# Shaping an antibody against a bacterial deaminase

The surface this antibody covers consists of two helices and the loops beside them, where charged side chains surround a few hydrophobic patches. It belongs to 2-iminobutanoate/2-iminopropanoate deaminase from the Terrabacteria group. All structures and binding changes described here come from computer prediction, with no laboratory measurement.

Target sequence: MKKLLKSSKAPKAIGPYSPAIEVEGFKKIIFLSGQIPLDPETGEMVGVDIKEQAKRVLLNIQALLEEINLSLENVVKNTVFLTNLQDFSDFNEVYKEFFKEIYPARTTIEVKGLPRGSLIEIESIAVEF

Starting antibody Fv: VH: QVQLQQSDAELVKPGASVKISCKASGYKFTNYFFHWVKQKPEQGLEWIGYIDPKLGHIKYNEKFKGKATLTADKSSSTAYMQLNSLTSEDSAVYFCKMDASKYWGQGTTLTVSS VL: DIVMTQSQKFMSTSLGNRVSVTCKASQNVNEGLAWFQQKPGQSPKTLIYSGDTRVSGVPDRFTGSGSGTDFTLTINNVQSEDLAEYFCQQRNRLPVTFGGGTKLEIK

Predicted structure:
Amino acid sequence: MKKLLKSSKAPKAIGPYSPAIEVEGFKKIIFLSGQIPLDPETGEMVGVDIKEQAKRVLLNIQALLEEINLSLENVVKNTVFLTNLQDFSDFNEVYKEFFKEIYPARTTIEVKGLPRGSLIEIESIAVEF
Amino acid sequence: QVQLQQSDAELVKPGASVKISCKASGYKFTNYFFHWVKQKPEQGLEWIGYIDPKLGHIKYNEKFKGKATLTADKSSSTAYMQLNSLTSEDSAVYFCKMDASKYWGQGTTLTVSS
Amino acid sequence: DIVMTQSQKFMSTSLGNRVSVTCKASQNVNEGLAWFQQKPGQSPKTLIYSGDTRVSGVPDRFTGSGSGTDFTLTINNVQSEDLAEYFCQQRNRLPVTFGGGTKLEIK
Repeated sequence: MKKLLKSSKAPKAIGPYSPAIEVEGFKKIIFLSGQIPLDPETGEMVGVDIKEQAKRVLLNIQALLEEINLSLENVVKNTVFLTNLQDFSDFNEVYKEFFKEIYPARTTIEVKGLPRGSLIEIESIAVEF
Repeated sequence: QVQLQQSDAELVKPGASVKISCKASGYKFTNYFFHWVKQKPEQGLEWIGYIDPKLGHIKYNEKFKGKATLTADKSSSTAYMQLNSLTSEDSAVYFCKMDASKYWGQGTTLTVSS
Repeated sequence: DIVMTQSQKFMSTSLGNRVSVTCKASQNVNEGLAWFQQKPGQSPKTLIYSGDTRVSGVPDRFTGSGSGTDFTLTINNVQSEDLAEYFCQQRNRLPVTFGGGTKLEIK
């Protein structure tokens, strides 16, 4: 069971994320390698800006989960690496369209660089119940 | 095979509008953004903007706001660019691209002549 | 806007030689750089993306190098079919911007 965990003594969510996710009674935990916006058929970089690259990354995560009949609804945690926090708002516009409440818990940080010159990498943890 | 097939060359008068099409095949149309690029006869490439055919997000180069309007039709797997209030400065070859770095359409030549 | 500068407008070489096309960005584009080839009368063809990654099917005599603000496309063992114009493009920030092009002639 995936449950939203929040407290009146902690900050409210101000975006498409949960302050915490409680997981109980599950069959599998799936740890996904960080995904960058590579084309699954050619291995080449897809997209110019953060919106294009975020979409491709999220599609890649979705495709991996679909191999075992799961979906993005099974994701409980995302760690998001951006090369530029100025891209955060645009990233959120794409991100929130791929997830629904209850949103995964999320950490977003700026890093100096990512593989292949990517603007974004997302590491996900999913759970099958 | 990925293919981007653009509409035929256009000869138009100043002040008119034109709509250039880019029909995609060989992949899932909604998986990639469409980009549009202008190339002047003496060379020089300018990015016009992109559209996400899935979510409808559009971004324009500031130089082309008001000049270009991007749309997409999922049912026909076709992206469109409309150019308004044409002048001789709009005479160019226009390309669509599946993403910023990979597949190009064959180009559509626009000639604006009085 | 990030200005992309290709200081060499024209280059002339002989078959089998090595040539280098340079591209300079007005600010850091990290590795967000691509190289395009455009032969006379044709649409551009992507050769290199992410600064140094060759598109599948592009001959290995084409190599990309550099990062940050200074990038180089190197063509080893130049062939007659390499007669073209070469453009760099940055995709690190919108608007996407292109270099002015370098025309390569084969003697």

Residues are numbered sequentially along each chain, without an antibody numbering scheme. Each step starts from the best design so far and is compared with it.

## Step 1: Heavy-chain N31Y, Y32R and K54Q

Heavy-chain Asn31 rests on target Leu59, Tyr32 hydrogen-bonds to target Asp39 and touches Val46, and Lys54 lies against target Lys55 and Phe98. With all three replaced, predicted binding is stronger, and the mutations are kept.

Tyr31 still covers the leucine, Arg32 forms a salt bridge with Asp39 despite the nearby target Arg56, and Gln54 hydrogen-bonds to Lys55. Better charge matching may explain the gain, though no mutation is tested alone.

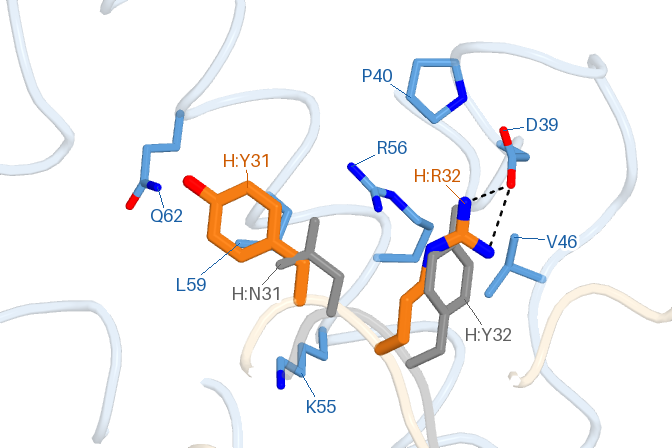
Heavy-chain Y32R and N31Y near target Asp39, Arg56 and Leu59, with old side chains gray, new ones orange and target residues blue. Dashes in these pictures mark polar contacts in a single prediction; some don't hold up in repeat predictions, and the text doesn't count them.

## Step 2: Heavy-chain Y27N, Y31V and Y50L

Heavy-chain Tyr27 hydrogen-bonds to target Arg56, Tyr31 covers target Leu59, and Tyr50 contacts target Asp49 and Glu52, hydrogen-bonding to the former. The modelled interface deteriorates sharply, and the mutations are dropped.

No reliable binding arrangement emerges, so new contacts cannot be read. Losing three aromatic rings and their hydroxyls at once may remove too much support.

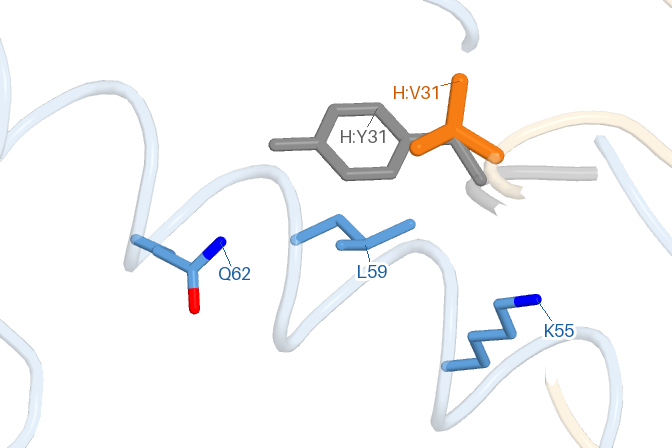
Heavy-chain Y31V with target Lys55, Leu59 and Gln62.

## Step 3: Heavy-chain R32K, K59G and Y103L

Heavy-chain Arg32 and Lys59 form salt bridges with target Asp39 and Asp49, respectively, while Tyr103 grazes target Glu41. This combination is predicted to be severely damaging and is discarded.

The antibody's placement is again uncertain. Glycine cannot make the Asp49 bridge and may loosen its loop, but the cause remains unresolved.

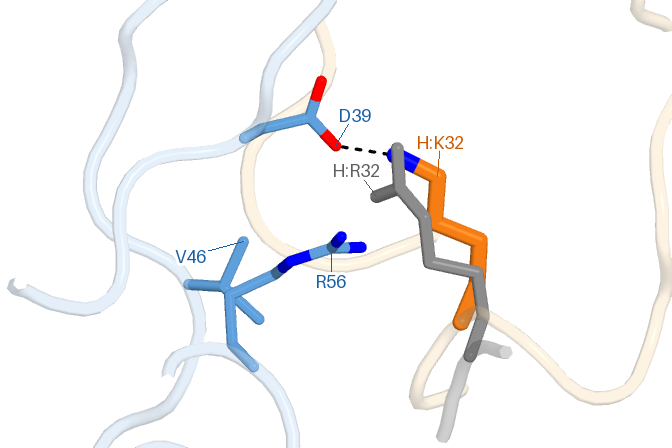
Heavy-chain R32K with target Asp39, Val46 and Arg56.

## Step 4: Heavy-chain H57W

Heavy-chain His57 sits against target Lys51, Glu93 and Val94. Tryptophan here is computed to be unfavorable, so histidine stays.

Trp57 touches Lys51, Val94 and Glu97, while heavy-chain Leu55 loses Val94 and light-chain Arg91 loses a salt bridge with target Glu44. The larger ring may disturb the fit in these surroundings.

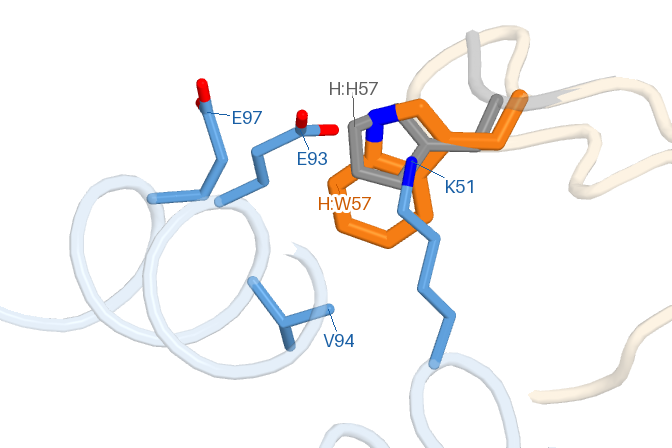
Heavy-chain H57W with target Lys51, Glu93, Val94 and Glu97.

## Step 5: Light-chain L94Y

Light-chain Leu94 lies against target Val48 and Asp49. With tyrosine in its place, the modelled interface improves, and the mutation carries forward.

Tyr94 retains both contacts and reaches target Glu52 with a hydrogen bond. A ring tipped with a hydroxyl likely suits this boundary between hydrophobic and acidic surface.

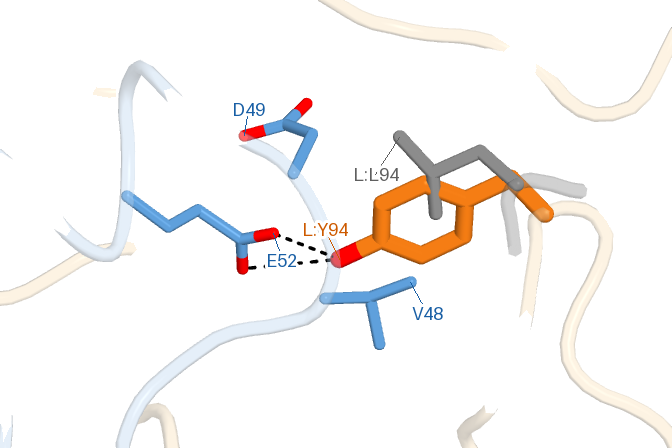
Light-chain L94Y with target Val48, Asp49 and Glu52.

## Step 6: Heavy-chain L55F and H57W, light-chain R91Q

Heavy-chain Leu55 touches target Val94 and Glu97, and His57 touches target Lys51. Light-chain Arg91 pairs with target Glu44. Together the mutations are predicted to be advantageous, and all are adopted.

Phe55 lies against target Lys55, Glu97 and Phe98. Trp57 covers Lys51, Val94 and Glu97 and hydrogen-bonds to target Glu93. Gln91 gives up the salt bridge and only brushes target Val48. Since H57W was unfavorable alone, its value may depend on context, perhaps on the neighboring phenylalanine sharing the helical surface.

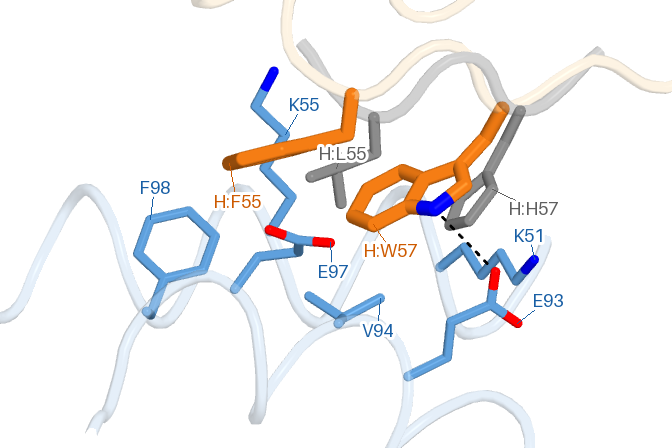
Heavy-chain H57W and L55F with target Lys51, Val94, Glu97 and Phe98.

## Step 7: Heavy-chain F34M, light-chain G32K and N92L

Heavy-chain Phe34 and light-chain Gly32 make no consistent target contact, and light-chain Asn92 skims target Val48. Predicted binding strengthens, making this the best design so far.

Light-chain Lys32 reaches target Gly117 and hydrogen-bonds to its backbone. Met34 stays off the target, and Leu92 remains peripheral. The lysine offers a visible explanation, but indirect effects of the other two could matter as much.

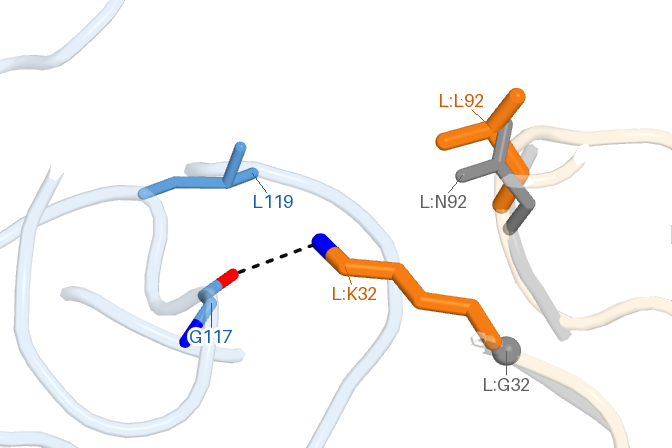
Light-chain G32K and N92L with target Gly117 and Leu119.

## Step 8: Heavy-chain T30G

Heavy-chain Thr30 hydrogen-bonds through its backbone to target Lys55. Glycine is predicted to be tolerated without a clear gain, so threonine remains.

Gly30 makes the same bond, which probably explains why the side chain is dispensable.

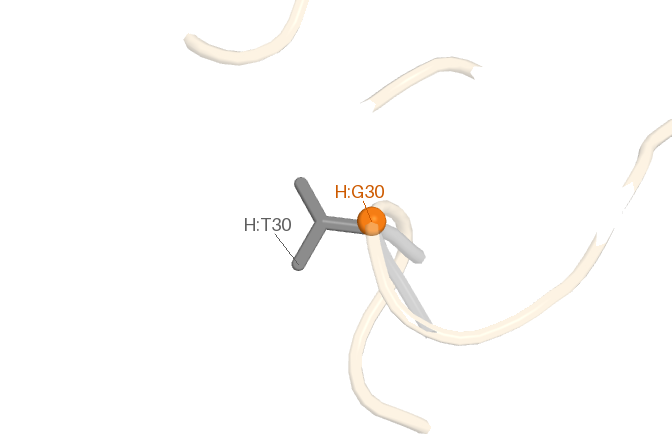
Heavy-chain T30G, with no target residue close enough to be drawn.

## Step 9: Heavy-chain Y31H and K59N, light-chain K32Q

Heavy-chain Tyr31 covers target Leu59 and hydrogen-bonds to target Gln62 and, through its own backbone, Arg56. Heavy-chain Lys59 pairs with target Asp49, and light-chain Lys32 holds target Gly117. Predicted binding is essentially unchanged, and the mutations are not kept.

His31 preserves only the Leu59 contact, while Asn59 and Gln32 hardly reach the target. A new salt bridge between heavy-chain Lys102 and target Glu44 may compensate, or the lost bonds may contribute little.

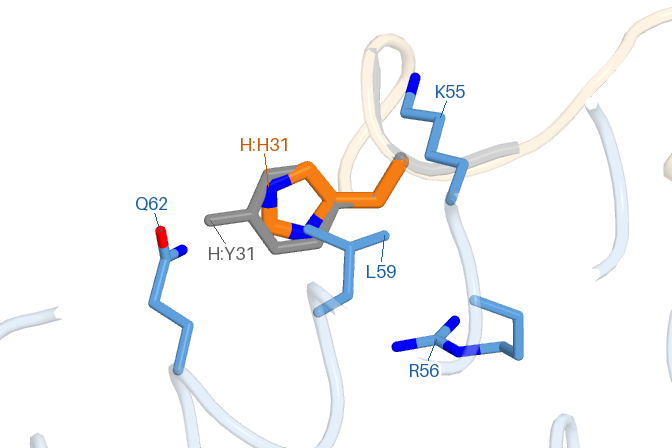
Heavy-chain Y31H with target Arg56, Leu59 and Gln62.

## Step 10: Heavy-chain Y31L and H35E, light-chain Y94I

Heavy-chain Tyr31 contacts target Arg56, Leu59 and Gln62. Heavy-chain His35 and light-chain Tyr94 both hydrogen-bond to target Glu52, with the tyrosine also covering Val48 and Asp49. The trio is computed to be unfavorable and is set aside.

Leu31 keeps only Leu59, and Ile94 only Asp49. Target Glu52 loses both hydrogen bonds and now faces the negative charge of heavy-chain Glu35, a plausible source of the decline.

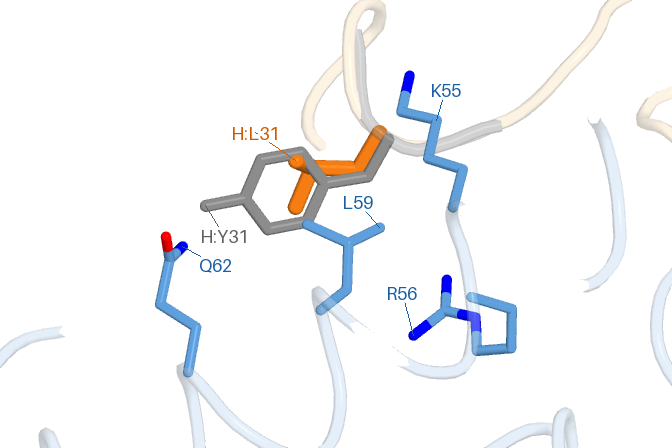
Heavy-chain Y31L with target Arg56, Leu59 and Gln62.

## Step 11: Light-chain L92Y

Light-chain Leu92 makes only glancing contact with target Val48. The modelled interface holds steady with tyrosine, and leucine is retained.

Tyr92 is equally peripheral, suggesting that extra bulk finds nothing to grip here.

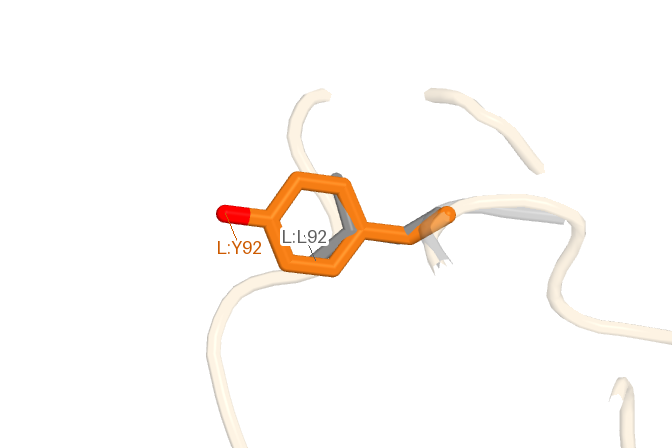
Light-chain L92Y, with no target residue near enough to appear.

## Step 12: Heavy-chain F33G and D52S, light-chain L92V

Heavy-chain Phe33 presses against target Glu52 and Lys55, and Asp52 forms a salt bridge with that lysine. Light-chain Leu92 skims target Val48. Predicted binding is far weaker, and the mutations are rejected.

Gly33 loses contact, Ser52 offers Lys55 a hydrogen bond without the charge, and Val92 stays marginal. The antibody shifts, breaking the hydrogen bonds from heavy-chain His35 and Tyr50 to the target. Removing the ring and charge together likely undermines a central anchor.

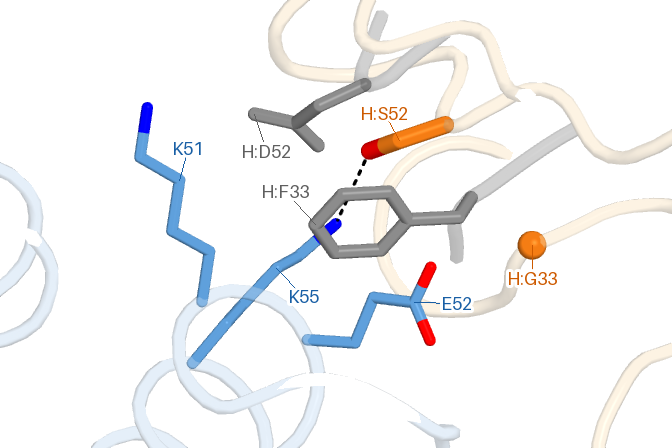
Heavy-chain F33G and D52S with target Lys51, Glu52 and Lys55.

## Step 13: Heavy-chain Y50W and Q54L, light-chain Y49Q

Heavy-chain Tyr50 hydrogen-bonds to target Asp49 and touches Glu52, while Gln54 hydrogen-bonds to target Lys55. Light-chain Tyr49 rests on target Glu44. The modelled interface deteriorates, so none of these mutations is retained.

Trp50 keeps Glu52 but loses Asp49, Leu54 touches Lys55 without bonding, and Gln49 scarcely reaches Glu44. These charged target residues probably prefer their earlier partners.

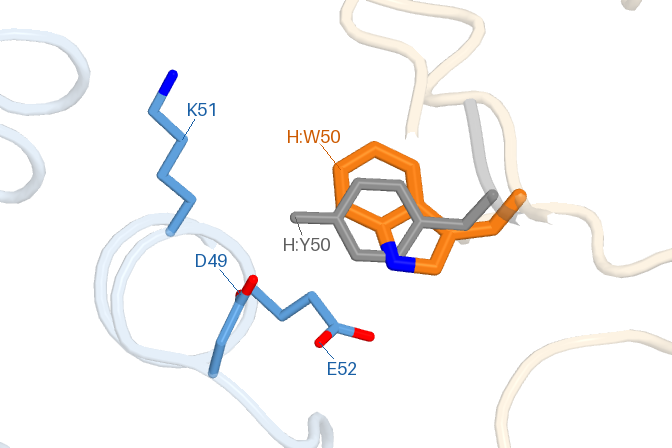
Heavy-chain Y50W with target Asp49, Lys51 and Glu52.

## Step 14: Heavy-chain R32K and Y50F, light-chain R93K

Heavy-chain Arg32 pairs with target Asp39 near Arg56, and Tyr50 contacts target Asp49 and Glu52. Light-chain Arg93 grazes target Val48. These conservative swaps are predicted to be damaging and are not adopted.

Heavy-chain Lys32 preserves the salt bridge, and light-chain Lys93 remains peripheral. Phe50 loses Asp49, while heavy-chain His35 loses its bond to Glu52 and Trp57 some of its packing. The missing hydroxyl is a reasonable suspect, although Tyr50 is never mutated alone.

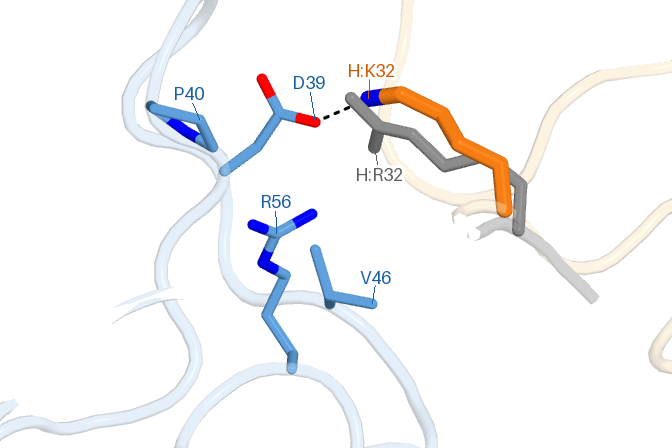
Heavy-chain R32K with target Asp39, Val46 and Arg56.

## What this target wants

The best design overall comes from step 7, with a confidently modelled interface and much stronger predicted binding than the start. It carries heavy-chain N31Y, Y32R, F34M, K54Q, L55F and H57W, plus light-chain G32K, R91Q, N92L and L94Y.

Final antibody Fv: VH: QVQLQQSDAELVKPGASVKISCKASGYKFTYRFMHWVKQKPEQGLEWIGYIDPQFGWIKYNEKFKGKATLTADKSSSTAYMQLNSLTSEDSAVYFCKMDASKYWGQGTTLTVSS VL: DIVMTQSQKFMSTSLGNRVSVTCKASQNVNEKLAWFQQKPGQSPKTLIYSGDTRVSGVPDRFTGSGSGTDFTLTINNVQSEDLAEYFCQQQLRYPVTFGGGTKLEIK

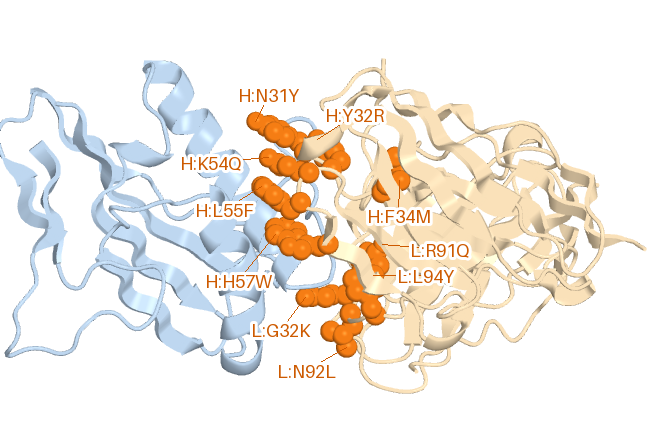
The final complex, with the target pale blue, the antibody pale orange and side chains that differ from the start as orange spheres.

The predictions favor hydrogen-bond donors around target Asp49 and Glu52: heavy-chain His35 and Tyr50, and light-chain Tyr94, the one gain shown by a single mutation. At target Lys55, they favor heavy-chain Phe33 for packing, Asp52 for charge and Gln54 for hydrogen bonding. Heavy-chain Arg32 complements target Asp39, while the rings of Phe55 and Trp57, adopted together, cover the helix bearing target Val94 and Phe98.

Heavy-chain positions 30 and 31 and light-chain position 92 appear more forgiving. The predictions discourage an acid beside target Glu52, replacing heavy-chain Tyr50, stripping the side chains around target Lys55, or adding heavy-chain Trp57 in isolation, though most of these warnings rest on grouped mutations.